# Side-chain changes in a minibinder against ORF 95

A helical phenylalanine stands out on ORF 95, in a site that mixes aliphatic side chains with acidic ones. This note follows mutants of a 71-residue minibinder directed at that target. All structures and binding outcomes described here come from computation, and none has been measured.

Target sequence: MTTLGEMIRKHREDLLQASDTFEDVLYAEAKESSKTPYGAIMTLKKAKGDLPDSYAGTKEDIISYALASKEIDNVINRIRSEALKRVWEDEDAAQ

Starting binder: SNIKDILELNMKLVILADSNGPPSEKLAKSIYEGIKNVKDPLFKKFGIDFFKKQAKKKPSKVSAKYLKKLQ

Backbone model:
Amino acid sequence: MTTLGEMIRKHREDLLQASDTFEDVLYAEAKESSKTPYGAIMTLKKAKGDLPDSYAGTKEDIISYALASKEIDNVINRIRSEALKRVWEDEDAAQ
Amino acid sequence: SNIKDILELNMKLVILADSNGPPSEKLAKSIYEGIKNVKDPLFKKFGIDFFKKQAKKKPSKVSAKYLKKLQ
Repeated sequence: MTTLGEMIRKHREDLLQASDTFEDVLYAEAKESSKTPYGAIMTLKKAKGDLPDSYAGTKEDIISYALASKEIDNVINRIRSEALKRVWEDEDAAQ
Repeated sequence: SNIKDILELNMKLVILADSNGPPSEKLAKSIYEGIKNVKDPLFKKFGIDFFKKQAKKKPSKVSAKYLKKLQ
């Protein structure tokens, strides 16, 4: 017999799997959108700003918007971190 | 843009996953159309597989109809 706890955990796993795959694809598309990390980040910030207000829509809509906003932030942070790492490392190598 | 198509599909997939029961005709159709609109082959395949998984958990004639169209 499947318990209620097992059903809740399995549901959360589906949402987490979707989030991971989406972030990887979003990362790739953002990097293709611009020659620079700054341009890629600006593209993502525009997409985030185009998301509906978190106070509008059904409960499911609000959850999906909040998750999308978090996923965009995660990709922005990934690109920013990589860009900062490269600049720091490039200066060290030049010495 | 590719980013808009991917984002729109992802939001619909989250709505599908968070729903208590099978999708309405409107939602199922929009997911089908979103999958067709996404150009990235990896995310397109992911969307199809995710829709299949949710339809197995929450069976309906509506989901089966649109999944058949994606074959």

Each mutant is built on, and compared with, the best design so far, called the incumbent.

## I6→F and M11→S

Binder I6 and M11 lie in helix 1 and have no assignable contacts, since the starting design cannot be placed reliably on the target. The double mutant is predicted to bind more weakly and is dropped. Its placement is also uncertain, so contacts cannot explain the result.

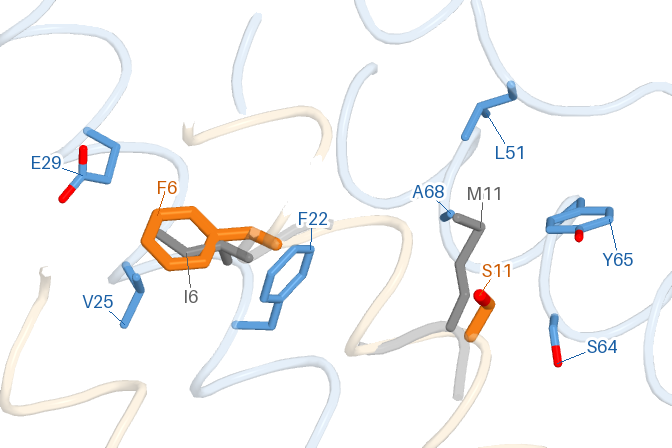
I6→F and M11→S, with old side chains in gray, new ones in orange and target residues, including F22, V25 and Y65, in blue. Only one of the repeated predictions is pictured each time, with dashes for its possible hydrogen bonds; only those that persist from model to model count as bonds in the text.

## D18→I

Binder D18, further along helix 1, likewise has no assignable partners. With isoleucine here, the design is predicted to bind far more tightly and becomes the incumbent. It now adopts a defined pose, with I18 against target L15, E60 and I63. Aspartate would probably be repelled by E60 and costly to bury, whereas isoleucine suits the aliphatic neighbors.

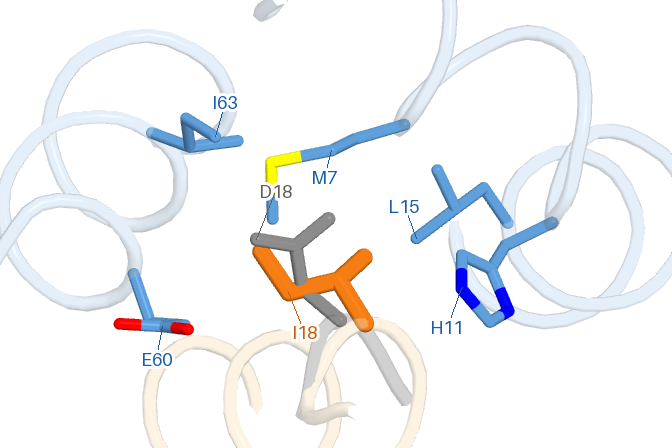
D18→I with target M7, H11, L15, E60 and I63.

## F50→L

In helix 3, binder F50 rests on target D14 and A18. Predicted binding is weaker with leucine, so phenylalanine stays. L50 makes no lasting contact with the target, suggesting that it lacks the ring's reach.

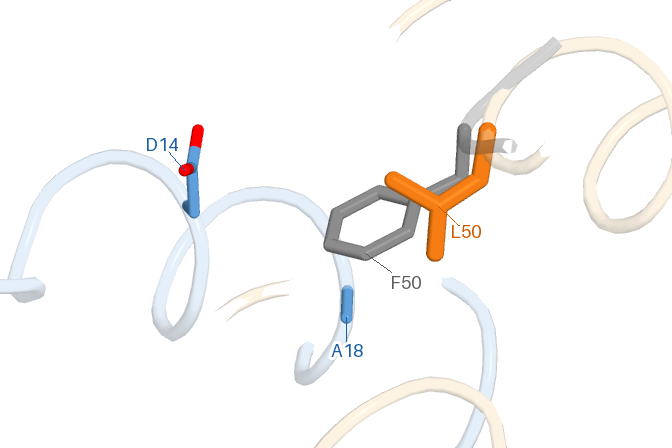
F50→L with target D14 and A18.

## N2→S and F43→D

Binder N2, in helix 1, hydrogen-bonds to target E29, while binder F43, in helix 3, covers target T21, F22 and V25. This pair is predicted to bind far more weakly and is discarded. No reliable pose remains. A carboxylate on a largely nonpolar patch is a plausible cause, although losing the asparagine's hydrogen bond may contribute.

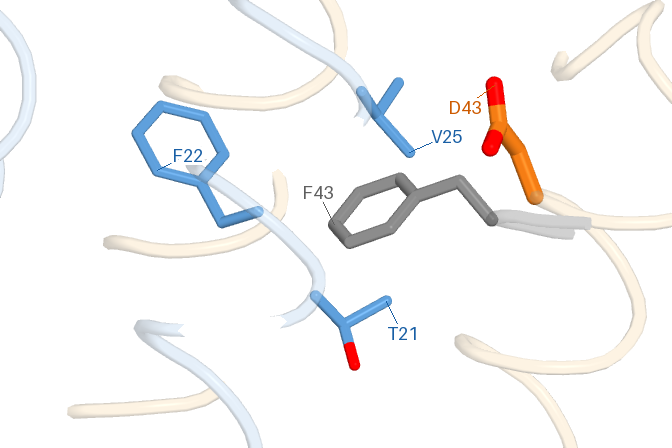
F43→D, overlaid on the incumbent's pose, with target T21, F22 and V25.

## I3→H

Near the start of helix 1, binder I3 contacts target L26 and E29. The histidine mutant is expected to bind much more weakly, and I3 is retained. The complex loses its defined arrangement, perhaps because a flat, polar imidazole cannot reproduce the packing of a branched hydrocarbon.

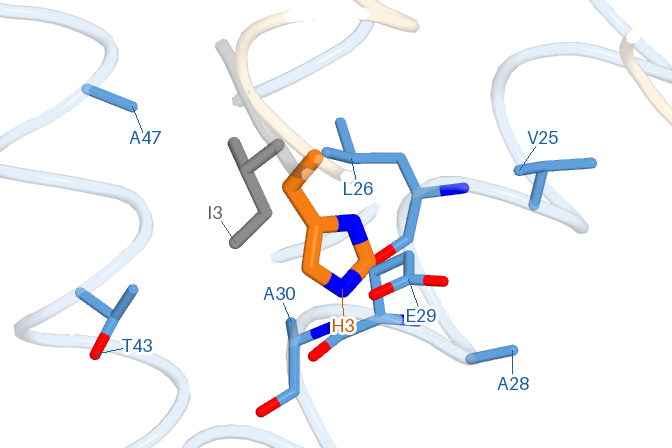
I3→H, overlaid on the incumbent's pose, with target residues including L26, E29 and A30.

## I6→M

Binder I6 sits against target F22, V25 and E29. Methionine weakens predicted binding and is not adopted. M6 keeps V25 and E29 but loses F22, and target L51 now meets binder L7 instead of M11. The branched isoleucine may fill this space better than a flexible, linear chain.

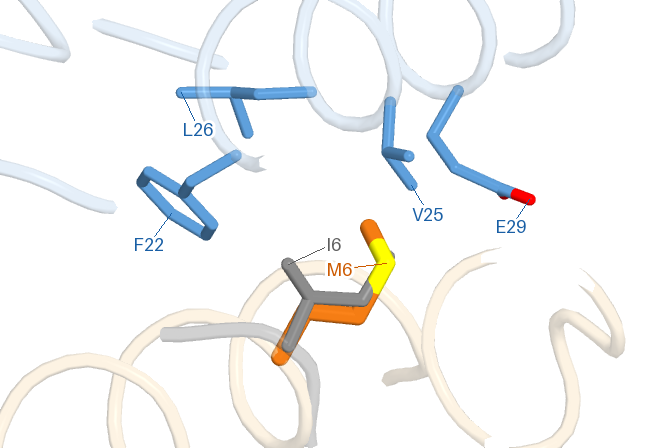
I6→M with target F22, V25, L26 and E29.

## N20→P and F43→M

Binder N20 is a loop residue with no persistent target contact, and binder F43 lies over target T21, F22 and V25. The mutant is predicted to bind more tightly, and both changes pass into the incumbent. P20 grazes target E60, M43 contacts target F22, and binder L42 gains target V25. Proline may stiffen the loop, or methionine may let helix 3 settle differently, but their effects cannot be separated.

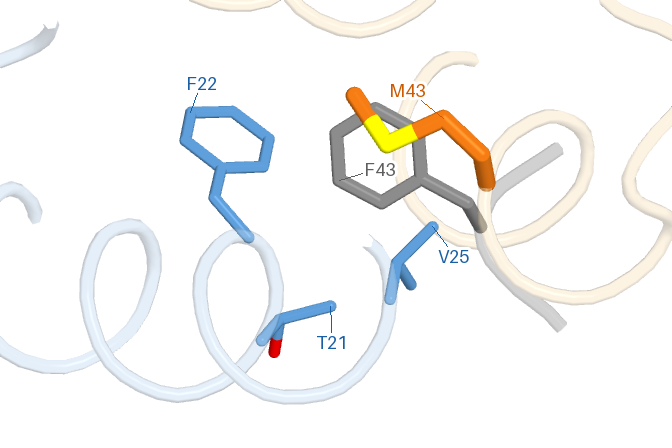
F43→M with target T21, F22 and V25.

## I15→S

Binder I15, in helix 1, leans on target E60, D61 and S64. Serine is predicted to make binding far weaker, and the incumbent stands. S15 and the backbone of binder M11 both gain hydrogen bonds to target S64, but binder I18 loses target L15 and binder D40 loses target V25. The new bonds apparently do not repay the lost packing, even among polar neighbors.

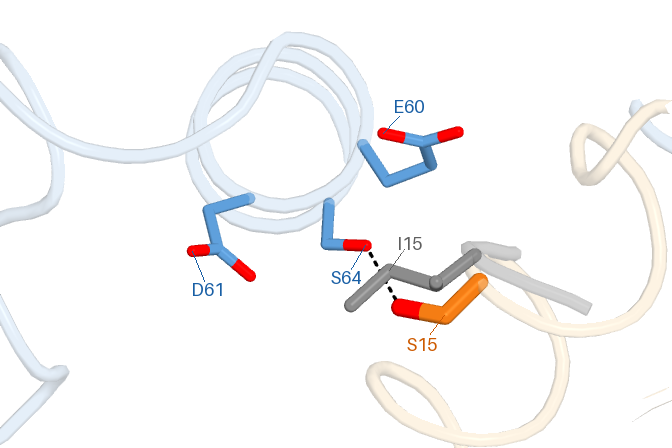
I15→S with target E60, D61 and S64.

## D40→E and F46→A

Binder loop residue D40 touches target V25 and lies near the like-charged E29. Binder F46, in helix 3, spans target A18, T21 and F22. Together the changes give weaker computed binding, and neither is kept. E40 preserves both the contact and the probable repulsion, A46 only brushes target T21, and binder L42 loses target V25. Removal of the ring is the likelier cause, though it is not tested alone.

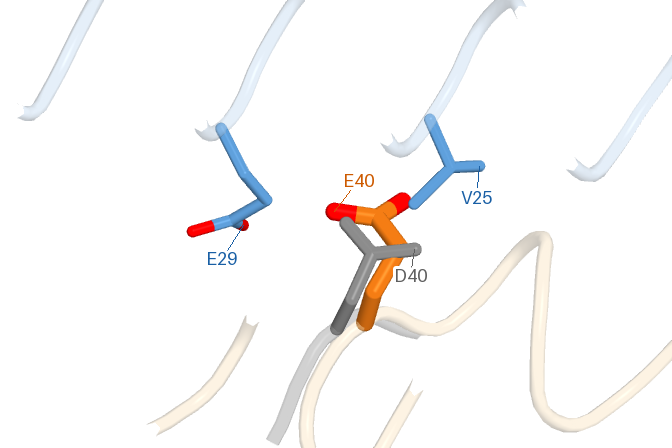
D40→E with target V25 and E29.

## I15→A

This change shortens binder I15, which contacts target E60, D61 and S64, to a methyl side chain. The mutant is predicted to bind more weakly and is set aside. A15 hardly reaches E60 and S64. Both small replacements point to a need for bulk, and serine's larger penalty may reflect the cost of partly burying a hydroxyl.

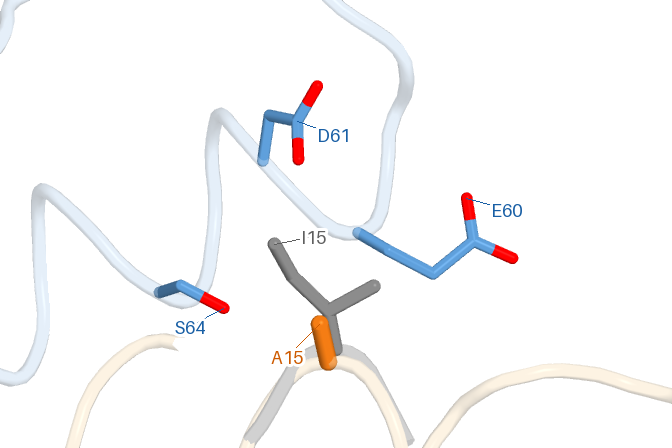
I15→A with target E60, D61 and S64.

## I6→R

In the current incumbent, binder I6 contacts target V25 and E29. Modelled binding is far weaker with arginine, which is rejected. The binder can no longer be placed with confidence. Although arginine could in principle pair with E29, this position seems to need compact nonpolar packing, as the methionine mutant also suggests.

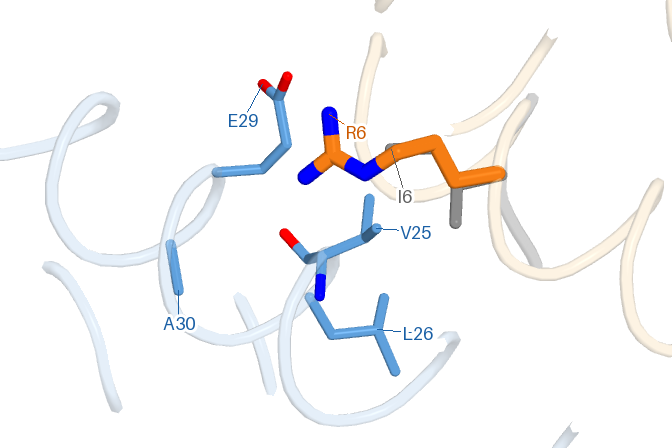
I6→R, overlaid on the incumbent's pose, with target V25, L26, E29 and A30.

## I3→V and N10→I

Binder I3 touches target E29 and A30. Binder N10, midway along helix 1, lies against target F22 and hydrogen-bonds to E71. The mutant is predicted to bind far more weakly and is not carried forward. The binder shifts, bringing V3 to target E60 and I63, and I10 to target S64, Y65 and A68, while binder I18 loses target L15. The asparagine's hydrogen bond may help set the helix's register, but the smaller side chain at position 3 could also matter.

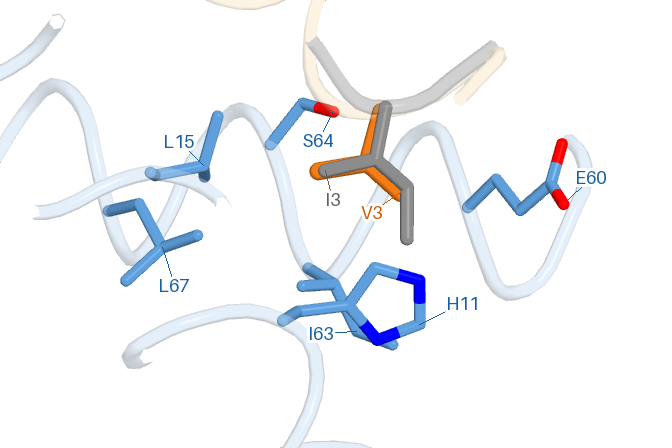
I3→V, with the incumbent overlaid on the mutant's pose, and target residues including E60 and I63.

## I3→R and F50→M

Binder I3 meets target E29 and A30, and binder F50 meets target D14 and A18. Replacing both weakens predicted binding greatly, so the incumbent remains. No dependable pose emerges. The single changes I3→H and F50→L suggest that either position could contribute through lost packing.

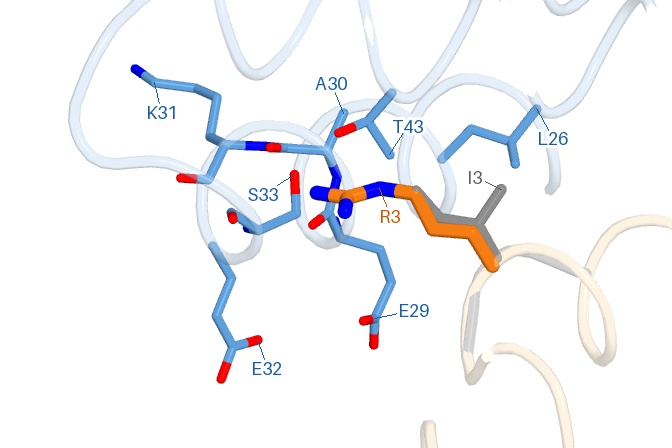
I3→R, overlaid on the incumbent's pose, with target residues including L26, E29, A30 and S33.

## E8→V and A17→G

In helix 1, binder E8 has no stable target partner, while the backbone of binder A17 hydrogen-bonds to target H11. The mutant is expected to bind far more weakly, and both changes are dropped. V8 still has no steady partner, and G17 only skims target H11 and L15. Binder V14 loses target L15 and binder Q54 loses its hydrogen bond to target D14, although binder I3 and L7 gain target T43 and A47, respectively. Glycine and valine both favor helices less than the residues they replace, so either could unsettle helix 1.

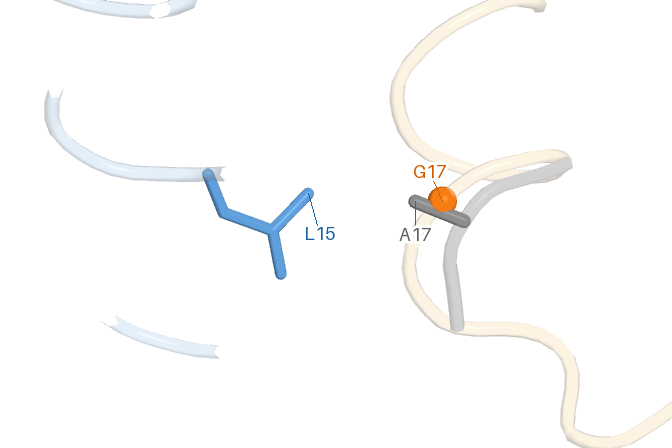
A17→G with target L15.

## L7→I

Binder L7, in helix 1, sits among target L26, L51 and I72. The isoleucine mutant is predicted to bind more tightly and becomes the incumbent. I7 keeps L26 and I72 and exchanges L51 for target F22. Binder M11 trades packing against target S64 for a backbone hydrogen bond, and binder V14 loses target L67. Branching nearer the backbone may fit better beside the F22 ring.

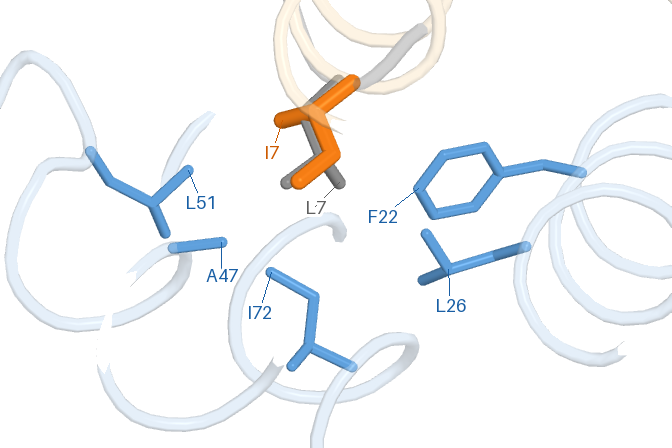
L7→I with target F22, L26, A47, L51 and I72.

## N10→I and M11→L

Binder N10 engages target F22 and E71. Binder M11 contacts target P52, Y65 and A68, and its backbone hydrogen-bonds to S64. Predicted binding is far weaker for this mutant, which is discarded. It has no well-defined pose. Both mutants containing N10→I disrupt the pose, which implicates the bond to E71, but neither isolates that change.

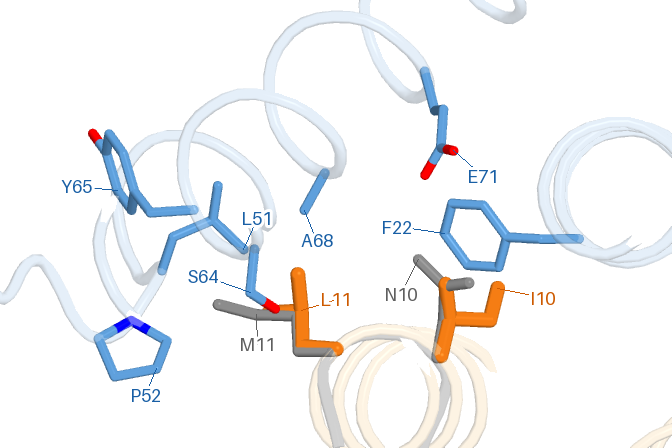
N10→I and M11→L, overlaid on the incumbent's pose, with target residues including F22, Y65 and E71.

## The design with L7→I, D18→I, N20→P and F43→M

The best design carries these four changes and is predicted to bind far more tightly than the start, with a confidently modelled interface.

Final binder: SNIKDIIELNMKLVILAISPGPPSEKLAKSIYEGIKNVKDPLMKKFGIDFFKKQAKKKPSKVSAKYLKKLQ

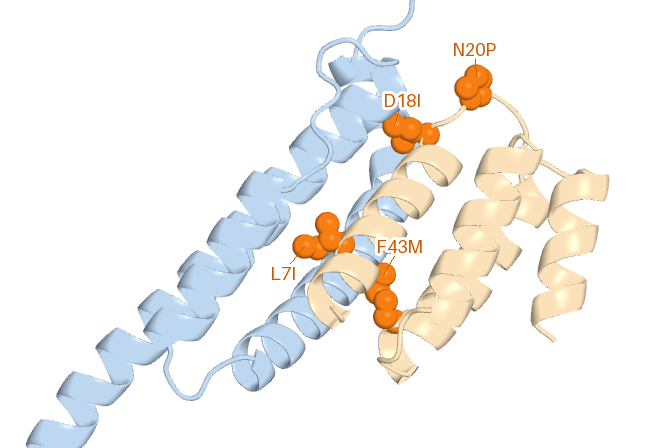
The final complex, with the target in pale blue, the binder in pale orange and side chains that differ from the start as orange spheres.

## What ORF 95 wants from a binder

The predictions favor a stripe of branched aliphatic side chains along binder helix 1. Isoleucines at positions 3, 6 and 7 cover the target surface around F22, V25, L26 and E29. Those at 15 and 18 lie against target E60, with I18 also reaching target M7, L15 and I63. Binder N10 supplies a hydrogen bond to target E71, M11 packs against target Y65, and the A17 backbone bonds to target H11, although the evidence for these three comes only from paired changes.

On helix 3, the predictions favor phenylalanine at 50 and probably at 46, beside target A18, and a nonpolar residue such as methionine at 43. Binder K53 and K57 form modelled salt bridges with target D14, but neither is varied here.

The changes to avoid are charged or polar side chains at binder positions 3, 6, 15, 18 and probably 43, smaller ones at 15 and 50, and possibly glycine within helix 1. Even beside the target's glutamates, the predictions repeatedly favor a well-fitted hydrocarbon side chain.